# Residue replacements in a minibinder against RelE

The target was the bacterial addiction module toxin RelE.

Target sequence: MLIIHPSTRFKRSYKRMPAKIKKDFSQKIKVFQKDPFKPSLNTHKLKGKLDEYYSFYLKDGYRVLLDFAGENTVILVNIGSHEDYSKWSR

Starting minibinder sequence: QTEEEIEEEVEEGLEELKEIAEEEGLELTPEMEEFLRSLVRYGWFQDETPRRERRRFRRRFRRMMKNPPLRRVVERYIRKQFAKFLEEFEEEQ

Predicted complex (target, then binder):
């Protein structure tokens, strides 16, 4: 089972998320920890300057930005809306 | 507010890691301590860090984590941080 490290940036962004997005994250992070590439998550590699990072989907176009930093360790880098995702992938 | 707060968080994280190291019976070398400090700092501000620095940290992280006692210390710390995060935000509901 993957070990999850939420960054300070992730935690700050998470506080601003709608309640339903926080709930969806809490459910999907458990799925991710067991099987990060389960199809329902749609985990995928970013393009652009952050192309060593991955993202998986939440409801309503929200997404989690993450880094497979170690063999069994994942850093949660950020969380945000569809608009935020466009900024990450520039 | 930002630089002072960051250094304070880094020192708090490093203190917790030192406590875990003592519990695990690991004597921290200067290299290990410097790595643990960078772990706390890097994990917090990763998306603002240049690609070269992110790659350097990742290589170092993977190398240092090959040491089983050090890996146990780091993994215990990270698990505790995630548990605290989950508790904090569940209480806000």
């Amino acid at each position: 089972m993957l070990i999850i490290h939420p960054s300070t940036r992730f935690k700050r962004s998470y506080k601003r998320m709608p309640a339903k997005i926080k709930k969806d994250f809490s459910q999907k992070i458990k799925v991710f920890q067991k099987d990060p590439f389960k199809p329902s998550l749609n985990t995928h590699k970013l393009k652009g300057k952050l192309d060593e990072y991955y993202s998986f989907y939440l409801k309503d176009g929200y997404r989690v930005l993450l880094d497979f930093a170690g063999e069994n360790t994942v850093i949660l880098v950020n969380i945000g809306s569809h608009e935020d995702y466009s900024k990450w992938s520039r | 507010q930002t630089e002072e707060e960051i250094e304070e968080e880094v020192e708090e994280g490093l203190e917790e890691l030192k406590e875990i190291a003592e519990e695990e019976g690991l004597e921290l070398t200067p290299e290990m301590e410097e790595f643990l400090r960078s772990l706390v700092r890097y994990g917090w501000f990763q998306d603002e860090t240049p690609r070269r620095e992110r790659r350097r940290f990742r290589r170092r992280f993977r190398r240092m984590m090959k040491n089983p006692p050090l890996r146990r210390v780091v993994e215990r710390y990270i698990r505790k941080q995630f548990a605290k995060f989950l508790e904090e935000f569940e209480e806000e509901q």

All structures and binding outcomes described here came from computation, not from measurement.

## 1. Gly43Trp/Arg54Tyr

In the starting design, the first lead, binder Gly43 grazed target Ser7 and Thr8. Binder Arg54 formed a salt bridge with target Glu52 and hydrogen-bonded to Tyr53 and the Lys49 backbone. With Gly43Trp/Arg54Tyr, the binder was predicted to rank alongside the current lead, which was retained.

Trp43 packed against target His5, Ala69, Thr73 and Ile75, and Tyr54 hydrogen-bonded to target Asp67. These gains may have offset the lost charge pair.

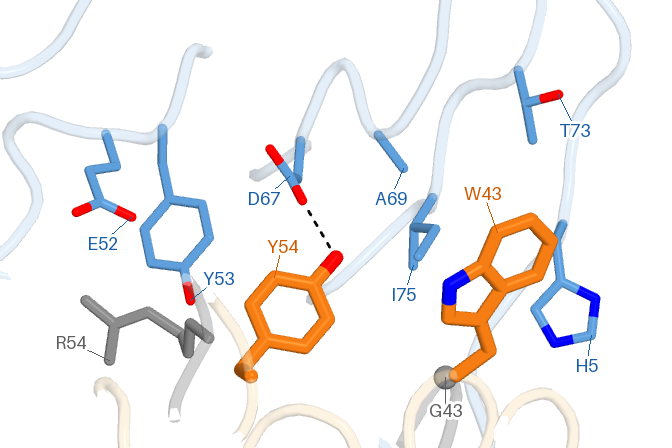
Gly43Trp/Arg54Tyr near target His5, Glu52, Asp67 and Ile75, with old side chains gray, new ones orange and target residues blue. Throughout, dashed lines are the polar contacts of just the one model drawn; a bond that most other predictions lack is treated as absent in the text.

## 2. Arg79Ile/Phe82Tyr

In the binder's fourth helix, Arg79 rested on target Ile3, and Phe82 on target Ile4, Pro6 and Ile29. In the presence of Arg79Ile/Phe82Tyr, modelled binding appeared unaffected, and the lead stood.

Ile79 still met target Ile3, while Tyr82 kept Ile4 and Pro6 but not Ile29. Largely preserved nonpolar packing probably explained the tie.

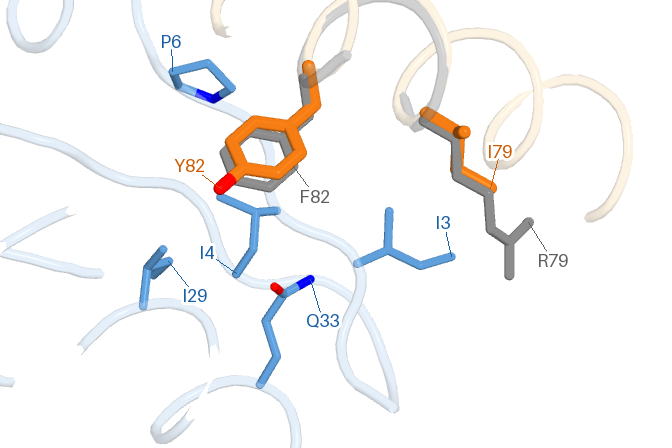
Arg79Ile/Phe82Tyr beside target Ile3, Ile4, Pro6 and Ile29.

## 3. Asp47Gln/Phe82Ile

Binder loop residue Asp47 formed a salt bridge with target Arg9, and binder Phe82 covered target Ile4, Pro6 and Ile29. The Asp47Gln/Phe82Ile form was computed to perform worse than the current lead and was dropped.

Gln47 instead met target Leu65, Val77 and Asn78, and Ile82 reached only target Pro6. The lost charge pair, the reduced packing or both could have been responsible.

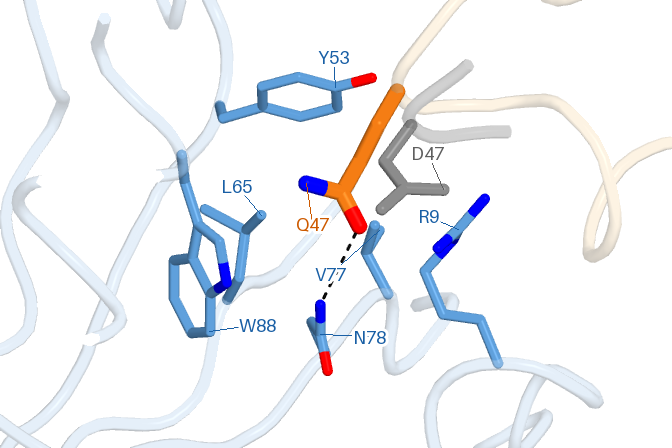
Asp47Gln with target Arg9, Leu65, Val77 and Asn78.

## 4. Arg51Ala/Gln81His

Arg51, in the binder's third helix, formed salt bridges with target Asp51 and Glu52, whereas binder Gln81 had no stable partner. Given Arg51Ala/Gln81His, the candidate was expected to equal the current lead in binding and was not adopted.

Neither new residue engaged the target, and binder Arg54 traded its bridge to target Glu52 for a backbone hydrogen bond to Asp51. These bridges apparently contributed little, as is common for solvent-exposed charge pairs.

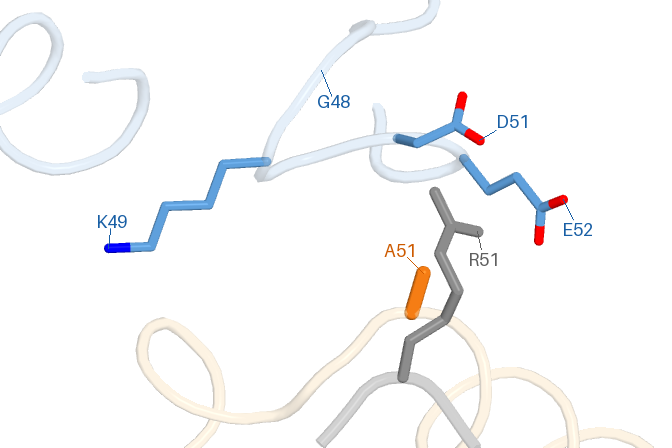
Arg51Ala near target Lys49, Asp51 and Glu52.

## 5. Arg58Met/Arg79Asp

Binder Arg58, in the third helix, paired with target Glu52 and Asp67 and lay against Ala69. Binder Arg79 touched target Ile3. The model suggested that Arg58Met/Arg79Asp hindered recognition of the target, so the current lead remained.

Met58 packed against target Ala69 and Ile75, and Asp79 only brushed target Ile3. Removing a positive charge from an acidic patch was a plausible cause, although poorer packing at position 79 may have contributed.

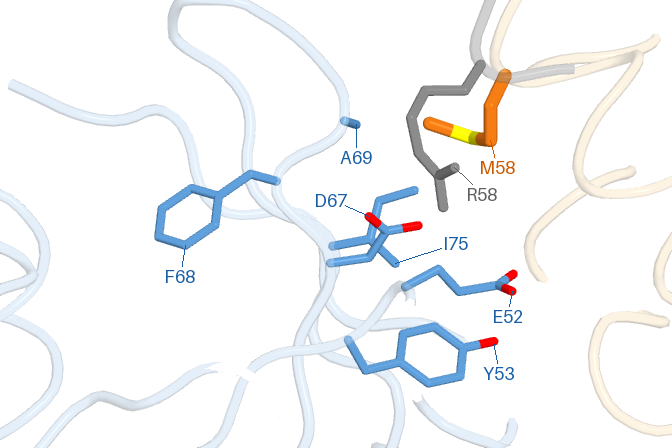
Arg58Met among target Glu52, Asp67, Ala69 and Ile75.

## 6. Trp44Phe/Phe82Trp

Binder Trp44, in the second helix, packed against and hydrogen-bonded to target Thr8, while binder Phe82 lay on target Ile4, Pro6 and Ile29. Compared with the current lead, Trp44Phe/Phe82Trp produced tighter predicted binding, and both replacements were carried forward.

Phe44 stayed against target Thr8. Trp82 kept the earlier contacts and also reached target Phe25 and Leu76. The larger ring may have filled this hydrophobic patch better, but neither replacement was tested alone.

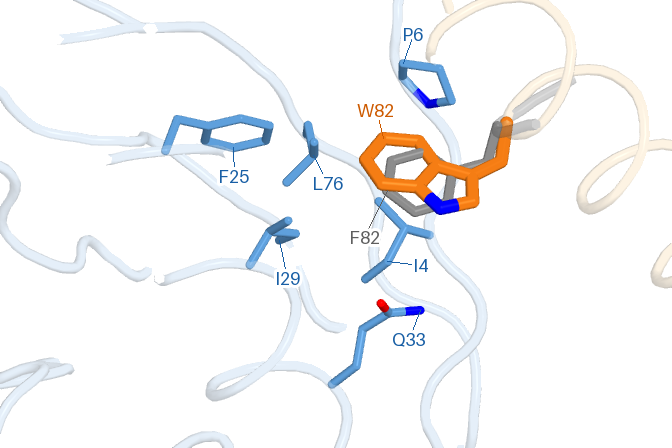
Phe82Trp with target Ile4, Pro6, Phe25, Ile29 and Leu76.

## 7. Arg54Trp/Phe85Ile

In the new lead, binder Arg54 touched target Tyr53 and hydrogen-bonded to the Lys49 and Asp51 backbones. Binder Phe85, in the fourth helix, sat among target Pro6, Phe10, Lys11, Tyr14 and Phe25. With Arg54Trp/Phe85Ile, the binder was predicted to rank far below the current lead and was discarded.

Trp54 met target Tyr53, Asp67 and Ile75, but Ile85 retained only target Pro6 and Lys11. Lost contact with the target's aromatic rings was the likelier cause.

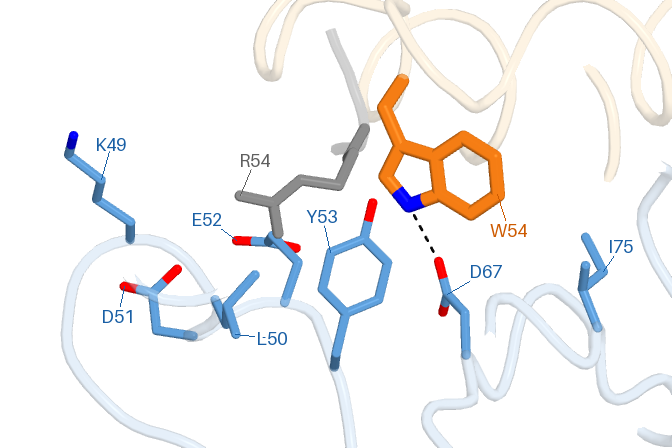
Arg54Trp near target Lys49, Asp51, Tyr53, Asp67 and Ile75.

## 8. Phe44Leu/Phe85Pro

Binder Phe44 rested on target Thr8, and binder Phe85 on the aromatic cluster of target Phe10, Tyr14 and Phe25. In the presence of Phe44Leu/Phe85Pro, computed binding appeared greatly diminished, leaving the lead unchanged.

The binder could not be placed reliably, so no new contacts could be assigned. Proline lacks both an aromatic ring and a backbone amide hydrogen, and may have disrupted the helix as well as the packing.

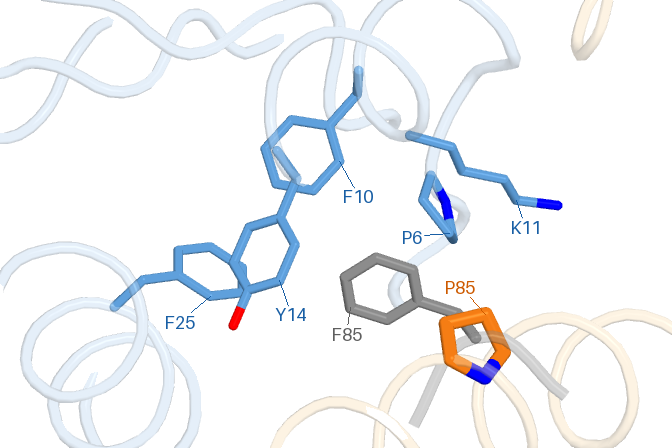
The Phe85Pro site with target Pro6, Phe10, Tyr14 and Phe25.

## 9. Arg54Glu/Glu92Lys

Binder Arg54 contacted the target loop at Lys49, Asp51 and Tyr53, while binder Glu92 had no lasting contact in this lead. The Arg54Glu/Glu92Lys form was modelled as performing worse than the current lead and was set aside.

Glu54 hydrogen-bonded to target Tyr53, Lys92 found no partner, and binder Arg51 lost its bridge to target Asp51. The acidic target loop may have repelled the added carboxylate.

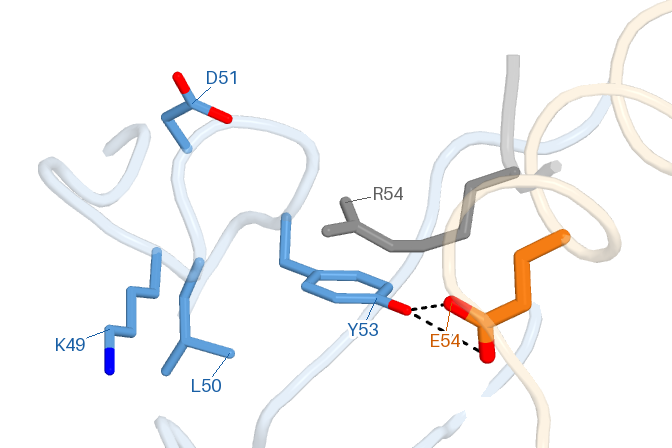
Arg54Glu beside target Lys49, Leu50, Asp51 and Tyr53.

## 10. Glu91Asn/Glu92Met

Glu91 and Glu92, near the binder's C-terminus, made no persistent target contacts. Given Glu91Asn/Glu92Met, the candidate was expected to match the current lead in binding and was not kept.

Asn91 gained a hydrogen bond to target Tyr14, and Met92 remained free. Such a peripheral bond probably offered little over bonding to water.

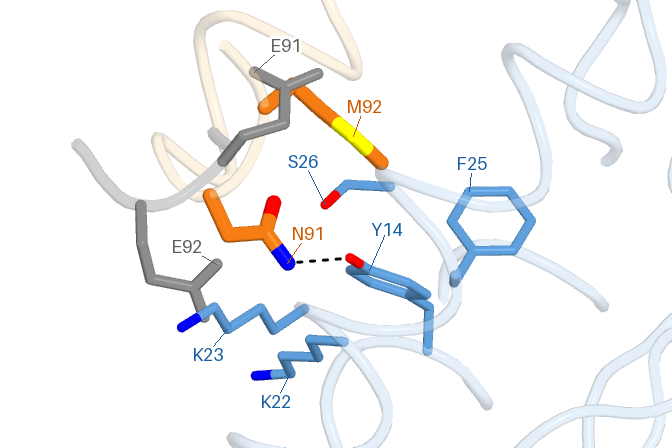
Glu91Asn/Glu92Met near target Tyr14, Lys22 and Phe25, with the old binder overlaid on the new pose.

## 11. Tyr77Lys/Phe85Val

Binder Tyr77 skimmed target His5, while binder Phe85 occupied the target's aromatic cluster. The model suggested that Tyr77Lys/Phe85Val severely hindered recognition, and the current lead was retained.

Lys77 made no stable contact, and Val85 touched only target Pro6 and Lys11. As with isoleucine, a short, branched side chain seemed unable to reach the target's rings, although an effect of Lys77 could not be excluded.

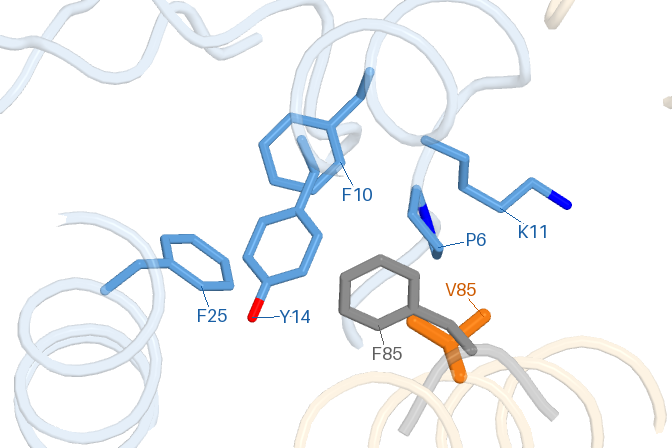
Phe85Val among target Pro6, Phe10, Lys11, Tyr14 and Phe25.

## 12. Glu48Asp/Arg62Leu

Binder Glu48 formed a salt bridge with target Arg9, and binder Arg62 hydrogen-bonded to the backbone of target strand residues Phe68 and Ala69. Compared with the current lead, Glu48Asp/Arg62Leu produced looser predicted binding and was rejected.

Asp48 no longer engaged the target, and Leu62 lay against target Gly70. Aspartate may have been too short for the bridge, and a leucine side chain cannot donate hydrogen bonds, so either loss could have mattered.

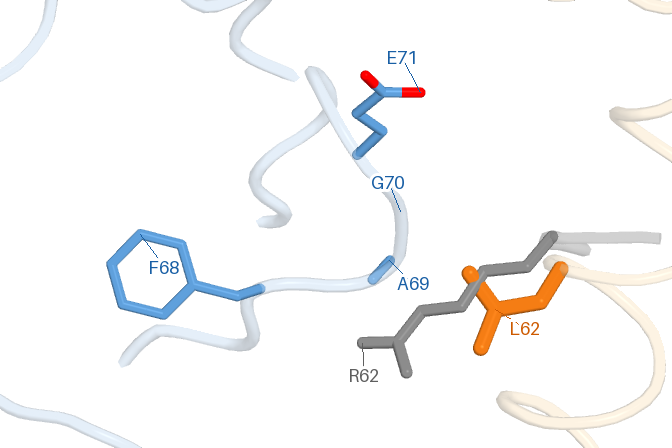
Arg62Leu beside target Phe68, Ala69 and Gly70.

## 13. Glu75Thr/Gln81Asn

Binder Glu75 and Gln81 leaned on target strand residues Ile3 and His5, respectively. With Glu75Thr/Gln81Asn, the binder was predicted to rank level with the current lead, which stayed in place.

Thr75 preserved the contact with target Ile3, and Asn81 hydrogen-bonded to target His5 and Lys11. The shorter side chains apparently supplied contacts of similar value.

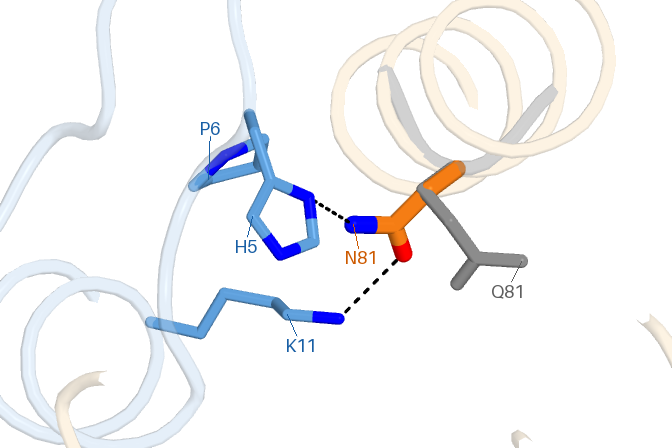
Gln81Asn with target His5, Pro6 and Lys11.

## 14. Arg54Phe/Phe85Leu

Binder Arg54 met target Lys49, Asp51 and Tyr53, and binder Phe85 spanned target Pro6, Lys11 and the aromatic cluster. In the presence of Arg54Phe/Phe85Leu, modelled binding appeared sharply diminished, and the lead was kept.

Phe54 packed against target Glu52, Tyr53 and Asp67, while Leu85 held only target Pro6 and Phe10. Leucine suits helices, so the result pointed to the missing ring more than to helix instability, though position 54 had also changed.

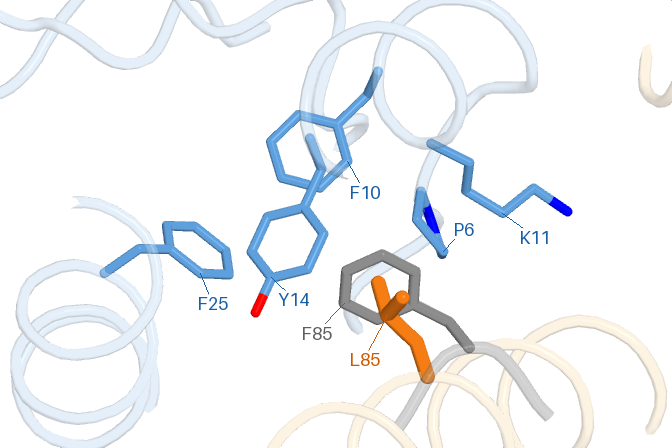
Phe85Leu with target Pro6, Phe10, Lys11, Tyr14 and Phe25.

## 15. Gln1Tyr/Phe89Asp

The binder's N-terminal Gln1 lightly touched target Arg12, and binder Phe89 lay against target Tyr14. The Gln1Tyr/Phe89Asp form was computed to perform far better than the current lead and replaced it.

Tyr1 packed against target Thr8, and Asp89 hydrogen-bonded to target Tyr14 while staying packed against it. Binder Phe44 shifted its packing from target Thr8 to His5, binder Gly43 gained a backbone hydrogen bond to that histidine, and binder Tyr42 settled against target Asp67. The gain may have reflected this rearrangement or the suitability of an acid near the target's lysine-rich helices, but it could not be assigned to either replacement alone.

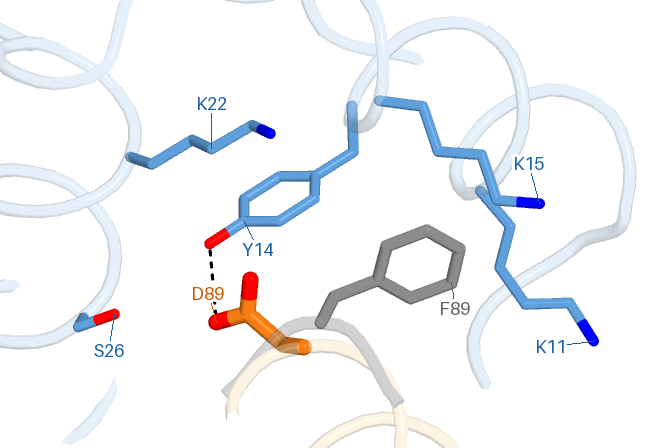
Phe89Asp near target Lys11, Tyr14, Lys15 and Lys22.

## 16. Arg54Lys/Arg58Tyr

In this lead, binder Arg54 bonded to target Glu52 and Tyr53, and binder Arg58 formed salt bridges with target Glu52 and Asp67. Given Arg54Lys/Arg58Tyr, the candidate was expected to fall far short of the current lead in binding and was dropped.

Lys54 preserved the polar contacts. Tyr58 packed against target Asp67, Ala69 and Ile75, while binder Tyr42 lost its hold on target Asp67 and Ile75. The neutral ring probably both forfeited the charge pairing and displaced its neighbour.

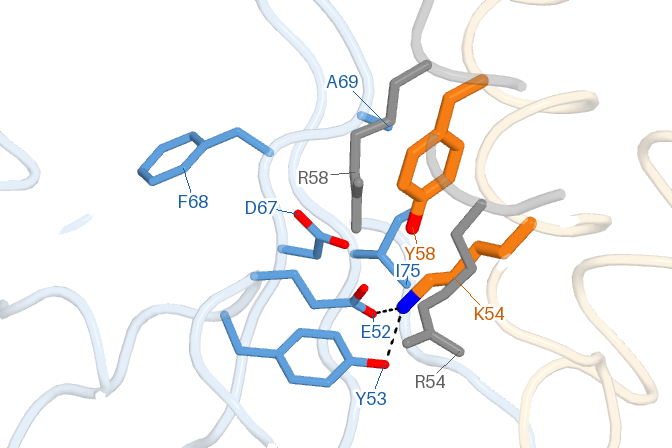
Arg54Lys/Arg58Tyr among target Glu52, Tyr53, Asp67 and Ile75.

## 17. Arg79Met/Trp82Glu

Binder Arg79 touched target Ile3, and binder Trp82 covered target Ile4, Pro6, Phe25, Ile29 and Leu76. The model suggested that Arg79Met/Trp82Glu did not appreciably affect recognition, and the current lead stood.

Met79 stayed on target Ile3. Glu82 packed against target Ile4 and hydrogen-bonded to its backbone and to Gln33. Binder Phe85 and Asp89 also gained contacts with target Phe25 and Ser26, respectively. Together these may have compensated for the missing ring.

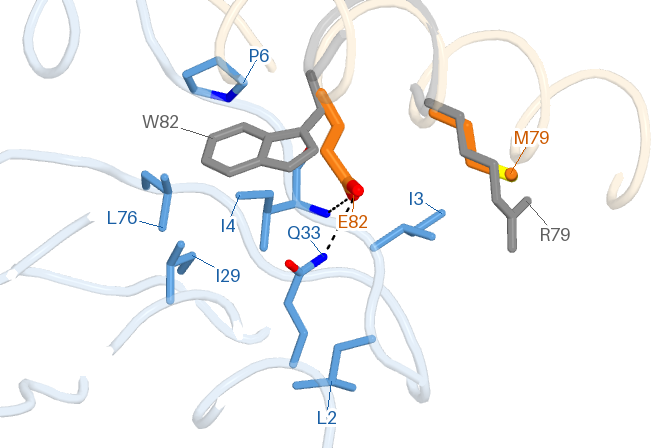
Arg79Met/Trp82Glu beside target Ile3, Ile4, Ile29 and Gln33.

## 18. Phe61Met/Glu92Ala

Binder Phe61 lay across target Ala69, Gly70 and Thr73, and binder Glu92 grazed target Lys15. Compared with the current lead, Phe61Met/Glu92Ala produced roughly equivalent predicted binding and was not adopted.

Met61 kept only target Thr73, and Ala92 had no stable partner, suggesting that the lost contacts were of minor importance.

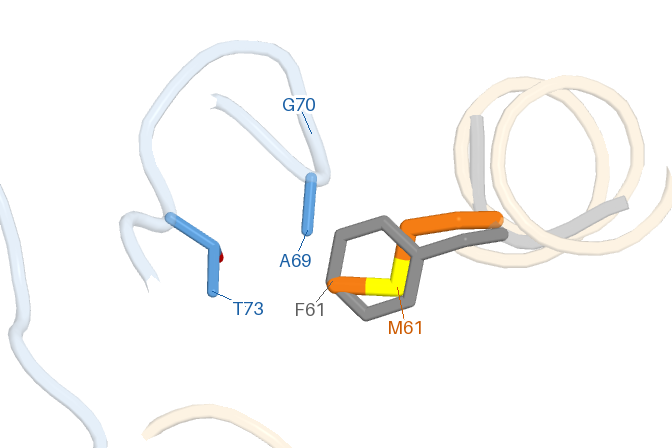
Phe61Met with target Ala69, Gly70 and Thr73.

## Final design and interface preferences

The best design was candidate 15, carrying Gln1Tyr/Trp44Phe/Phe82Trp/Phe89Asp. It was predicted to bind far better than the starting design, and its interface was modelled with confidence.

Final sequence: YTEEEIEEEVEEGLEELKEIAEEEGLELTPEMEEFLRSLVRYGFFQDETPRRERRRFRRRFRRMMKNPPLRRVVERYIRKQWAKFLEEDEEEQ

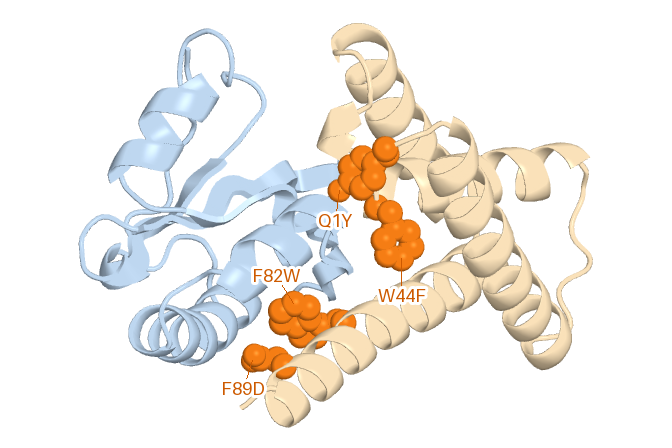
The final complex, with the target pale blue, the binder pale orange and side chains that differ from the start as orange spheres.

The predictions favored two main anchors on the binder, both inferred from paired replacements. One was phenylalanine at position 85, against target Pro6, Phe10, Lys11 and Tyr14. The other was arginine at position 58, against target Glu52 and Asp67. They also favored keeping binder Asp47 and Glu48 near target Arg9, and binder Arg62 as a hydrogen-bond donor to the target backbone.

The predicted gains came from binder Phe44 together with Trp82, and Tyr1 together with Asp89. Position 82 accepted either an aromatic ring or, in the final background, a hydrogen-bonding glutamate. Binder positions 51, 61, 75, 81 and 91 tolerated the replacements tried, and position 79 accepted isoleucine or methionine against target Ile3.

The predictions argued most strongly against aliphatic residues or proline at binder position 85 and against neutral residues at 58. They also disfavored a negative charge at 54, facing the target's acidic loop.